The target was a bacterial 4a-hydroxytetrahydrobiopterin dehydratase, or possibly one domain of it. Its binding site was a mostly helical surface, on which leucines lay among charged and polar side chains.

The target sequence was: MQWNEKDKSISKTFEFNSYLDGIDFVNEIANLAEQENHHPDITIGYCKVTITLTTHDAGEITEKDYRLAKLIDDLRG

The starting binder, an antibody Fv, was: VH: DVKLVESGGGLVKLGGSLKLSCAASGFTGNILLLSWVRQTPEKRLELVATIYDDGYVLYHPDTMKGRFTISRDNAKNTLYLQMSSLKSEDTALYYCARLRVSLGFGFDYWGQGTTLTVSS VL: DVVMTQTPLSLPVSLGDPASISCRSSQSLVLSNGNSRLHWYLQKPGQSPKLLIYKVSNRASGVPDKFSGSGSGTDFTLKISRVEAEDQGVYFCSQGLQFPITFGGGTKLEIK

This is the structural model for those sequences.
Amino acid sequence: MQWNEKDKSISKTFEFNSYLDGIDFVNEIANLAEQENHHPDITIGYCKVTITLTTHDAGEITEKDYRLAKLIDDLRG
Amino acid sequence: DVKLVESGGGLVKLGGSLKLSCAASGFTGNILLLSWVRQTPEKRLELVATIYDDGYVLYHPDTMKGRFTISRDNAKNTLYLQMSSLKSEDTALYYCARLRVSLGFGFDYWGQGTTLTVSS
Amino acid sequence: DVVMTQTPLSLPVSLGDPASISCRSSQSLVLSNGNSRLHWYLQKPGQSPKLLIYKVSNRASGVPDKFSGSGSGTDFTLKISRVEAEDQGVYFCSQGLQFPITFGGGTKLEIK
């Protein structure tokens, strides 16, 4: 598991066996984001979901981004 | 085999201090979230604290504020609970447990527990 | 905090009979995707709790299919189709919606 750092953000692409499994994953992430009050950018492709995290207030990566990334990785199992 | 083993419990007087430990073994990969959960003499279960792998405290109750400190040492795969200013209501069986996001914030592994008894 | 209320507190059951345990939360446990973060644990005599069912109806690894969970929102039920001696213990429900994670008061199941 590895999040790629670029341009003051971190991102990771997750792959799925079906499109709807990716959508369910997006919904779970949405609930984590609301819980943590920290929201990623999410791009949904065919059986792929790309999550991008940055802290807009700071204009950079912060501990909030890394902690939410960890929760998202643990969500996947 | 996956195991969580608590230690350090005992008999302590009111106002005293004690440090609990939990040794983790057999887990593949990183353990993201570890918690202390206690079971009172009335058998009620209560979350005491939850900590991330990097030492950031996810949850610490206001009622135990300033008295209990959760920490961990990943080099030793050990979770700690430093307790001070102990009260009779802190008498309980203290469990170490792994918390999983994929299970909807459920505990999939529990240790055997270590008993703290606070005497007057 | 989310308050979890279990009924009954004590459940004597004849060997081989079904059992049903109720859990009610003080607020809805439903997430935007329709899933609820409601879990069941079994603590057998002299043992630590073990995860039995997670997210309402999913059996944990190694849990036999005589255990089933149902419910939504605030009302949840654990059913045991045929009670055996090894099913004795205290059953706890728990919510994973928000911190602190909270537990019901427990239901003690005994063979009468």
């Amino acid at each position: 598991m590895q999040w790629n750092e670029k341009d003051k953000s971190i991102s990771k692409t997750f792959e799925f066996n079906s499109y709807l499994d990716g959508i369910d994953f997006v919904n779970e992430i949405a609930n984590l984001a609301e819980q943590e009050n920290h929201h990623p950018d999410i791009t949904i492709g065919y059986c792929k979901v790309t999550i991008t995290l940055t802290t807009h207030d700071a204009g950079e990566i912060t501990e909030k981004d890394y902690r939410l990334a960890k929760l998202i990785d643990d969500l996947r199992g | 085999d996956v195991k969580l083993v608590e230690s350090g419990g005992g008999l302590v007087k009111l106002g005293g201090s004690l440090k609990l430990s939990c040794a983790a073994s057999g887990f593949t990969g990183n353990i993201l979230l570890l918690s202390w959960v206690r079971q009172t003499p009335e058998k009620r279960l209560e979350l005491v604290a939850t900590i991330y792998d990097d030492g950031y405290v996810l949850y610490h109750p206001d009622t135990m504020k300033g008295r209990f400190t959760i920490s961990r040492d990943n080099a030793k795969n050990t979770l700690y609970l430093q307790m001070s200013s102990l009260k009779s209501e802190d008498t309980a069986l203290y469990y170490c447990a792994r918390l999983r996001v994929s299970l909807g914030f459920g505990f999939d592994y529990w240790g055997q527990g270590t008993t703290l008894t606070v005497s007057s | 905090d989310v308050v979890m209320t279990q009924t009954p507190l004590s459940l004597p059951v004849s060997l081989g009979d079904p059992a049903s345990i109720s859990c009610r939360s003080s607020q809805s446990l439903v997430l935007s995707n329709g899933n609820s973060r409601l879990h069941w644990y079994l603590q057998k005599p002299g043992q630590s709790p073990k995860l039995l069912i997670y997210k309402v109806s999913n059996r944990a690894s190694g849990v036999p299919d005589k255990f089933s969970g149902s419910g939504s929102g605030t009302d949840f039920t654990l059913k045991i189709s045929r009670v055996e001696a090894e099913d004795q213990g205290v059953y706890f429900c728990s919510q994973g919606l928000q911190f602190p994670i909270t537990f019901g008061g427990g239901t003690k199941l005994e063979i009468k």

All structures and changes in binding described here were computed, and none was measured. Numbering is sequential along each chain and follows no antibody scheme. Binder residues are labelled heavy or light, and unlabelled residues belong to the target. Each candidate was made from, and compared with, the best design so far, termed the parent.

The first candidate combined heavy R100E and light L31T. The arginine, in CDR-H3, had formed a salt bridge with D74, and the leucine, in CDR-L1, had rested against N31. Predicted affinity sank far below the parent's. No reliable pose emerged. Placing a carboxylate near D74 plausibly turned attraction into repulsion, although the threonine may also have contributed.

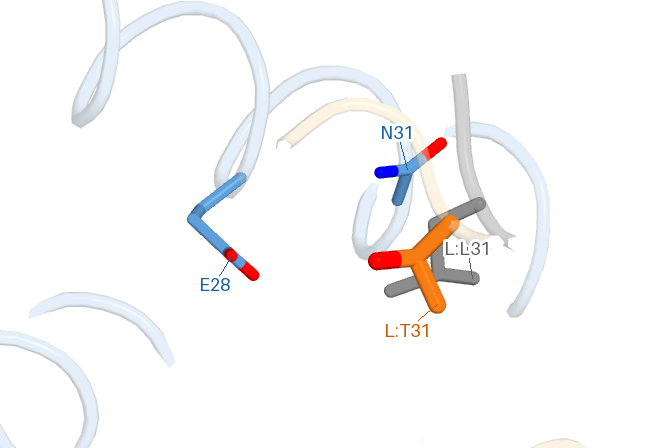
Light L31T near E28 and N31, superimposed on the parent's pose, with the old side chain gray, the new one orange and target residues blue. Only one of the repeated predictions is pictured each time, with dashes for its possible hydrogen bonds; a bond that most other predictions lack is treated as absent in the text.

Heavy L32Q and heavy S102K replaced a CDR-H1 leucine lying against K70, L71 and D74, and a CDR-H3 serine touching L75. Modelled affinity was severely compromised. The glutamine retained only D74, while the lysine grazed D74, L75 and G77. Lost nonpolar packing around L71 was a likely cost.

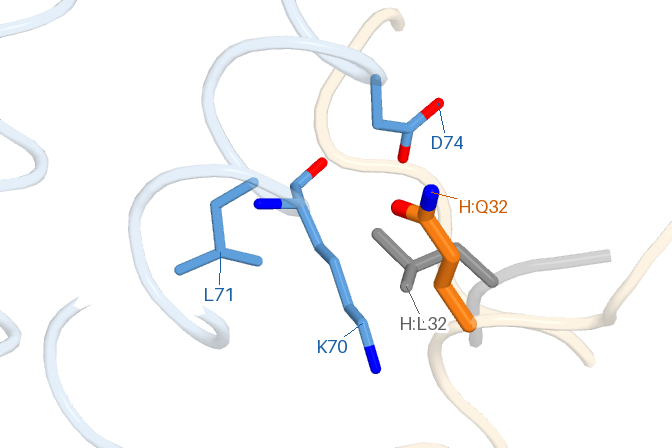
Heavy L32Q with K70, L71 and D74.

Heavy Y52M, in CDR-H2, was paired with light N33Y, in CDR-L1. The original tyrosine had packed against R67 and L71, and the asparagine had touched N27 and hydrogen-bonded to E28. The predicted consequence was strengthened binding, and both substitutions were carried forward. The methionine additionally reached K70, whereas the new tyrosine made no persistent contact. Nearby, heavy L33 met L71, heavy D54 paired with R67, and light L31 reached N27. A flexible nonpolar side chain may have suited L71 and the aliphatic stems of R67 and K70.

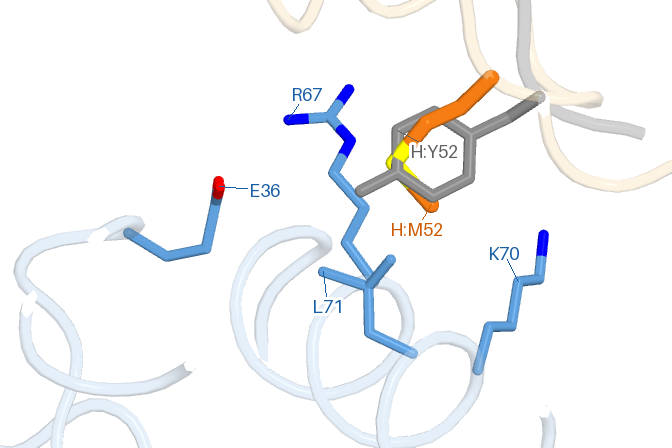
Heavy Y52M with E36, R67, K70 and L71.

In the next candidate, heavy S102Q accompanied light L97S. The serine had touched L75 and shared a backbone hydrogen bond with D74, while the CDR-L3 leucine had only brushed N31. By the model's reckoning, this was a weaker binder than the parent. The glutamine kept L75 but bonded to the backbone of R76 instead, and light S97 grazed Q35. Light Y33 gained N27, but light L31 and light S32 lost contacts around N27 and E28, so a shift of CDR-L1 may have mattered.

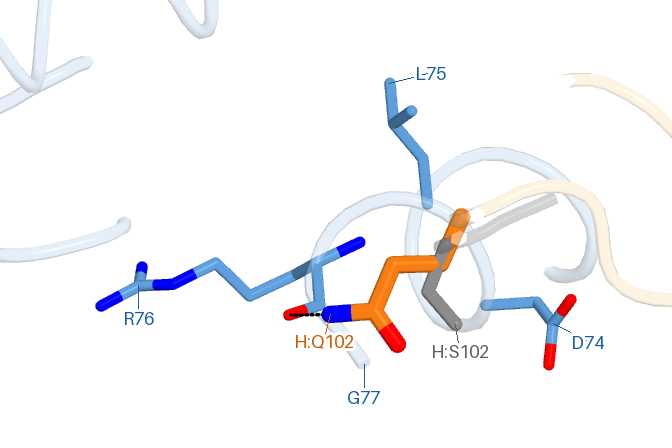
Heavy S102Q with D74, L75, R76 and G77.

Heavy M52Y restored the tyrosine in place of the methionine spanning R67, K70 and L71. With it came heavy V101A, shortening a CDR-H3 valine that touched target L32, D74 and L75 and hydrogen-bonded to D74 through the backbone. Computed affinity fell below the parent's. The tyrosine bonded to E36 but lost K70, and the alanine kept its hold on D74 but reached neither leucine. Reduced hydrophobic burial probably outweighed the added hydrogen bond.

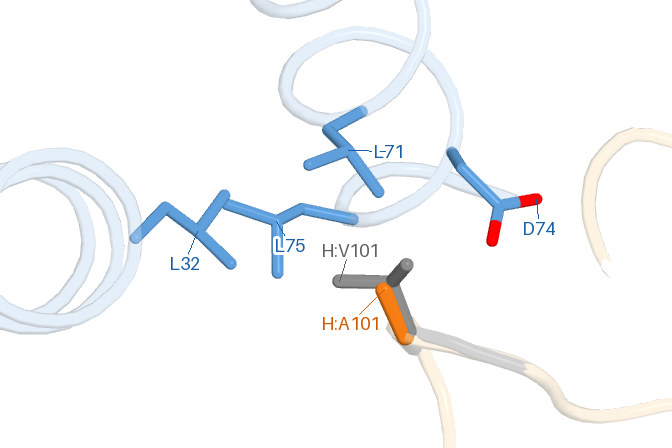
Heavy V101A with target L32, L71, D74 and L75.

The same methionine was exchanged in heavy M52F, alongside heavy L58Y at a CDR-H2 leucine that had scarcely reached Q35 and E36. Predicted affinity improved, and this candidate became the parent. The phenylalanine preserved the packing against R67, K70 and L71, while the tyrosine lay against E36 and hydrogen-bonded to both Q35 and E36. Among other shifts, heavy V101 gained L71 and heavy D54 paired with K70. The long, hydroxyl-tipped ring seemed well suited to this polar margin, though its contribution was not isolated.

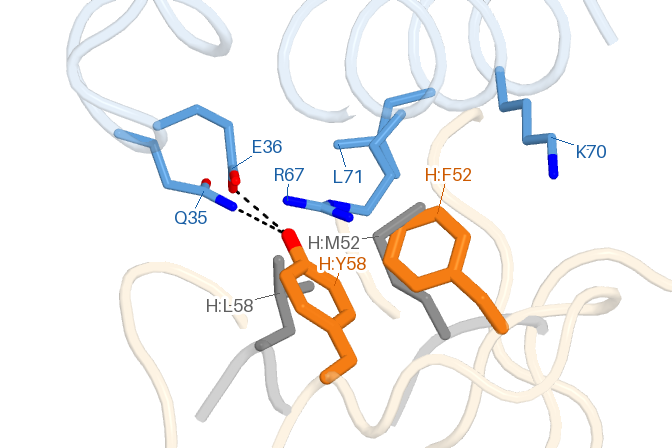
Heavy M52F and heavy L58Y with Q35, E36, R67, K70 and L71.

Heavy L32R and heavy V101Q altered the leucine on K70, L71 and D74 and the valine on target L32, L71, D74 and L75. The expected consequence was greatly weakened binding. The complex could not be modelled with confidence. Charged and polar groups were presumably poor partners for the target's leucines, and the arginine may also have been repelled by K70.

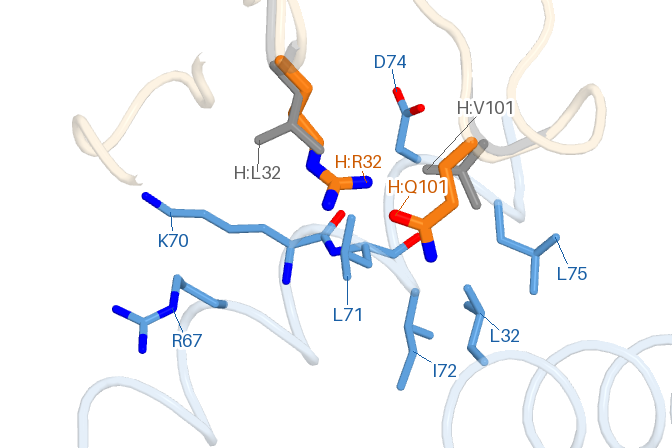
Heavy V101Q and heavy L32R, superimposed on the parent's pose, with target L32, K70, L71, D74 and L75.

The same two residues, both in contact with L71 and D74, were replaced in heavy L32N and heavy V101W. The model judged this a far weaker binder than the parent. Again there was no dependable pose. Asparagine offered little nonpolar surface, and tryptophan, although hydrophobic, may have been too large for the valine's place.

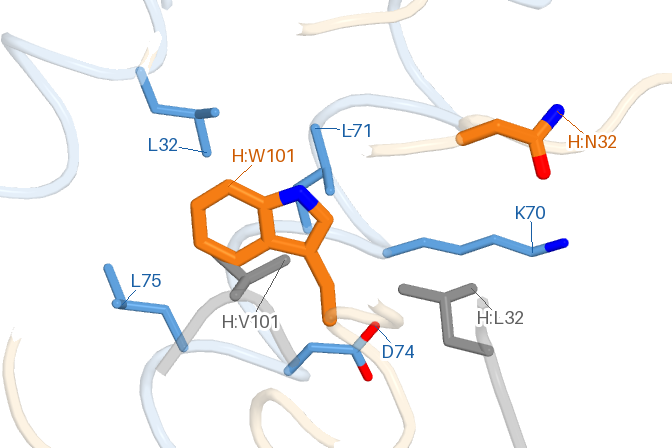
Heavy V101W and heavy L32N with target L32, K70, L71, D74 and L75.

Heavy I31V, in CDR-H1, and light G96A, in CDR-L3, changed residues without any stable target contact. Predicted affinity rose above the parent's, and both substitutions were retained. Neither new residue engaged the target steadily, so the contacts did not explain the gain. An effect on loop conformation was possible.

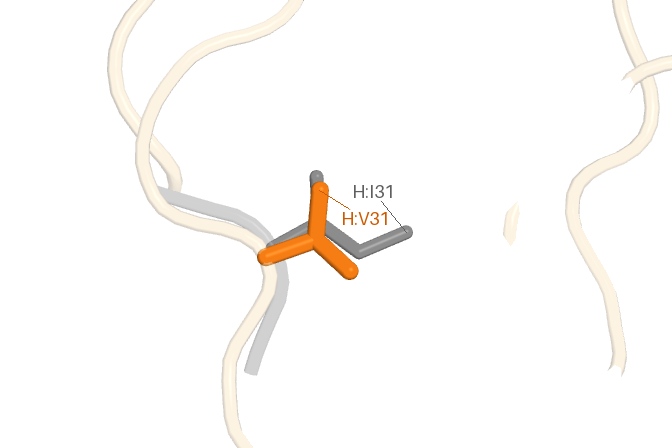
Close-up of heavy I31V, with no target residue near enough to be drawn.

Heavy L32A truncated the leucine on K70, L71 and D74, while heavy Y58D replaced the tyrosine bonded to Q35 and E36. Computed affinity was heavily compromised. The alanine touched only D74, and the aspartate had no lasting contact. Both were probably too short, and the aspartate also brought a negative charge toward E36. New packing of heavy D54 on K70 and heavy F105 on L71 evidently did not compensate.

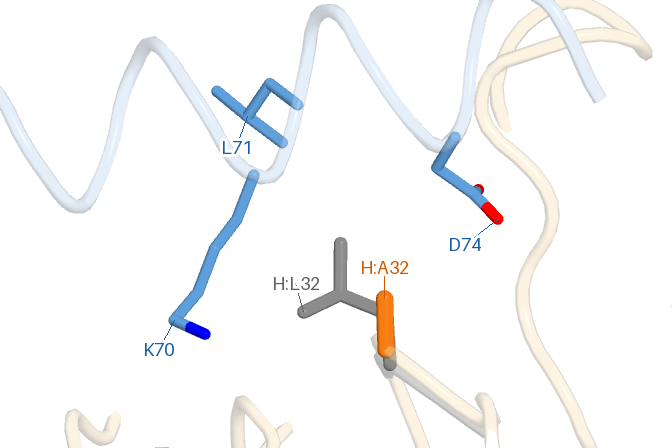
Heavy L32A with K70, L71 and D74.

Heavy F105Y added a hydroxyl to the CDR-H3 ring lying against target L32 and Q35, and light L31I altered the leucine beside N31. The modelled consequence was much weaker binding. Both residues kept their partners, and the tyrosine even bonded to Q35. However, heavy V101 lost L71, light Y33 lost N27, and heavy D54 switched from K70 to R67. The hydroxyl may have disturbed neighbouring packing, but the contacts only partly explained so large a decline.

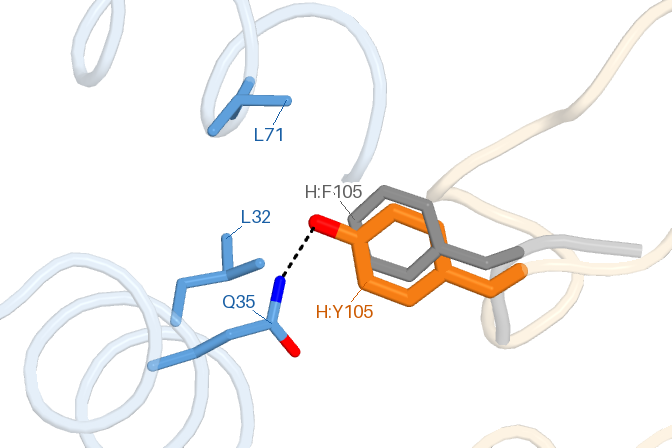
Heavy F105Y with target L32, Q35 and L71.

Heavy Y58W and heavy R100K exchanged the tyrosine bonded to Q35 and E36 and the arginine paired with D74. By the model's reckoning, this was about as good a binder as the parent, which remained in place. The tryptophan gave up the hydrogen bonds and packed against L71. The lysine maintained the salt bridge and also bonded to the backbone of G77, while heavy F52 and heavy D53 lost their packing on K70. Conserved charge and new nonpolar contact apparently balanced the losses.

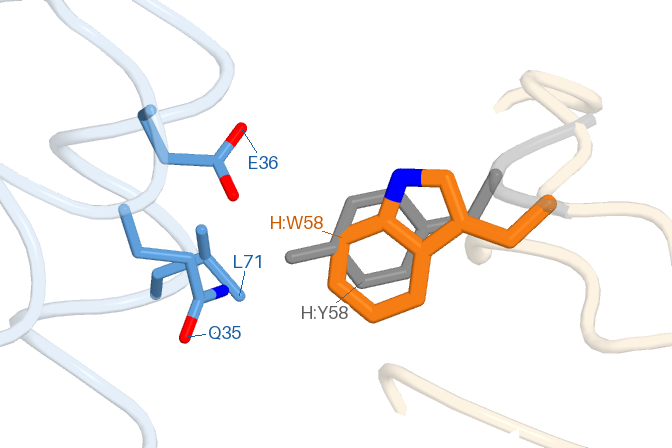
Heavy Y58W with Q35, E36 and L71.

Heavy Y56R replaced a CDR-H2 tyrosine resting on R67, and heavy F105L removed the ring from target L32 and Q35. Expected affinity dropped well beneath the parent's. The arginine left R67 for a salt bridge with E63, and the leucine merely skimmed Q35. The new ion pair, probably exposed to solvent, seemed a poor exchange for aromatic packing at both positions.

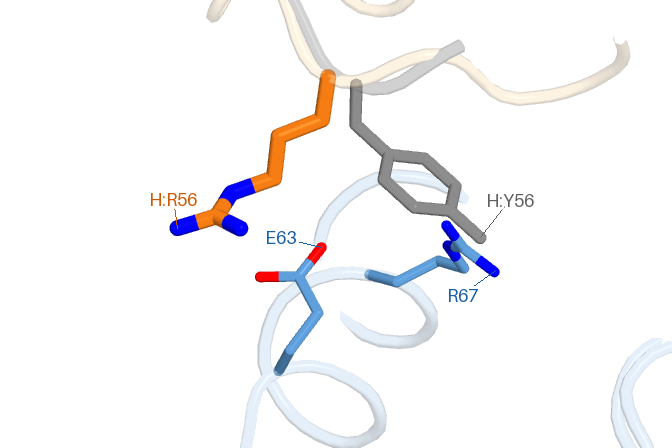
Heavy Y56R with E63 and R67.

Heavy F52G removed the side chain covering R67, K70 and L71, and heavy Y58R replaced the tyrosine at Q35 and E36. Predicted affinity was compromised. The glycine made no sustained contact, and heavy D54 lost its salt bridge with K70. The arginine paired with E36 and touched L71 but lay close to R67. That repulsion, together with the space vacated by the phenylalanine, probably outweighed the new attraction.

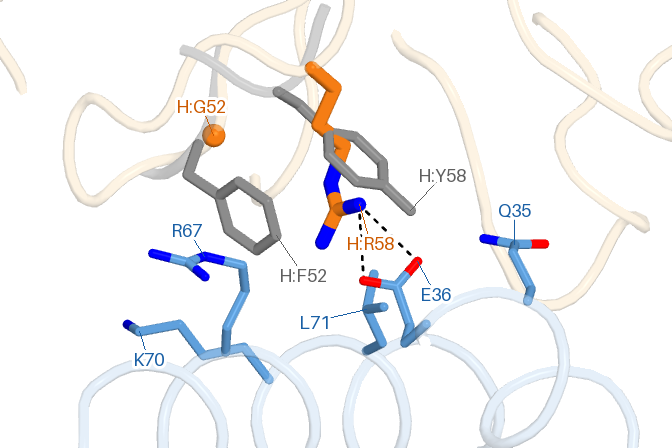
Heavy Y58R and heavy F52G with Q35, E36, R67, K70 and L71.

Heavy L32I rebranched the leucine against K70, L71 and D74. Heavy D54A removed a CDR-H2 carboxylate that paired with K70 but also sat near the like-charged E63. The computed consequence was sharply weakened binding. No trustworthy pose was obtained. Either the leucine's exact shape or the salt bridge may have been important, and their effects could not be separated.

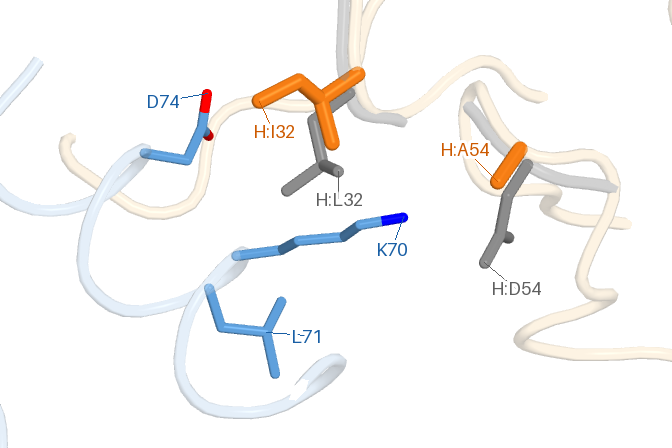
Heavy L32I and heavy D54A, superimposed on the parent's pose, with K70, L71 and D74.

Heavy D54Q neutralised the same aspartate between K70 and E63, while heavy L99F enlarged a CDR-H3 leucine in marginal contact with D74. The model rated this a much weaker binder than the parent. The glutamine touched K70 without a salt bridge, and the phenylalanine remained marginal. Heavy L32 lost L71, and heavy D53 lost its packing on K70. Attraction to K70 may have been worth more than relief from E63, although the added bulk could also have displaced neighbouring residues.

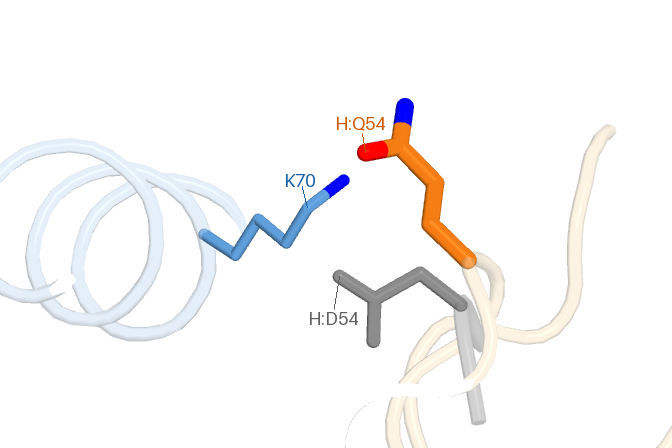
Heavy D54Q with K70.

The best design overall therefore differed from the start by heavy I31V, heavy Y52F, heavy L58Y, light N33Y and light G96A. It was predicted to bind far better, with a confidently modelled interface.

Its sequence was: VH: DVKLVESGGGLVKLGGSLKLSCAASGFTGNVLLLSWVRQTPEKRLELVATIFDDGYVYYHPDTMKGRFTISRDNAKNTLYLQMSSLKSEDTALYYCARLRVSLGFGFDYWGQGTTLTVSS VL: DVVMTQTPLSLPVSLGDPASISCRSSQSLVLSYGNSRLHWYLQKPGQSPKLLIYKVSNRASGVPDKFSGSGSGTDFTLKISRVEAEDQGVYFCSQALQFPITFGGGTKLEIK

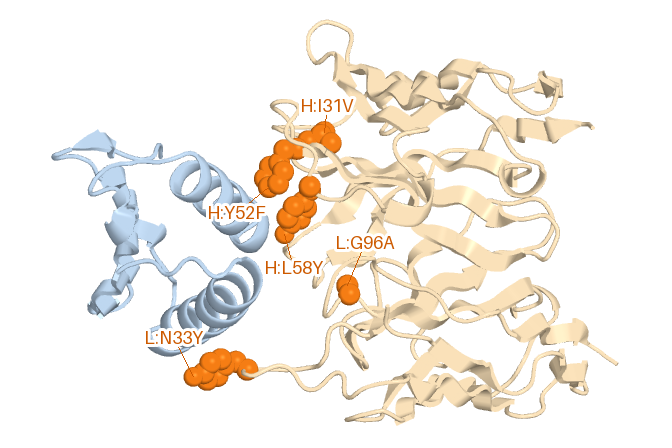
The final complex, with the target pale blue, the binder pale orange and side chains differing from the start shown as orange spheres.

Because substitutions were always paired, preferences at single positions remained inferences. The predictions favored a closely fitted nonpolar centre over target L32, L71 and L75, supplied by heavy L32, heavy F52, heavy V101 and heavy F105. Around it they favored complementary charge, with heavy D53 and heavy D54 facing K70, and arginine or lysine at heavy 100 facing D74. Aromatic residues suited the margins: heavy Y56 against R67, and at heavy 58 either tyrosine bonded to Q35 and E36 or tryptophan against L71. In the final model, light L31 and light Y33 covered N31, light R37 bonded to Q35, and light K55 paired with E28.

The predictions disfavored replacing heavy L32, even with isoleucine, changing the size or polarity of heavy V101 or heavy F105, lengthening heavy S102, neutralising heavy D54, and placing acids opposite D74 or E36. An added hydrogen bond or salt bridge generally did not repay lost nonpolar packing on this surface.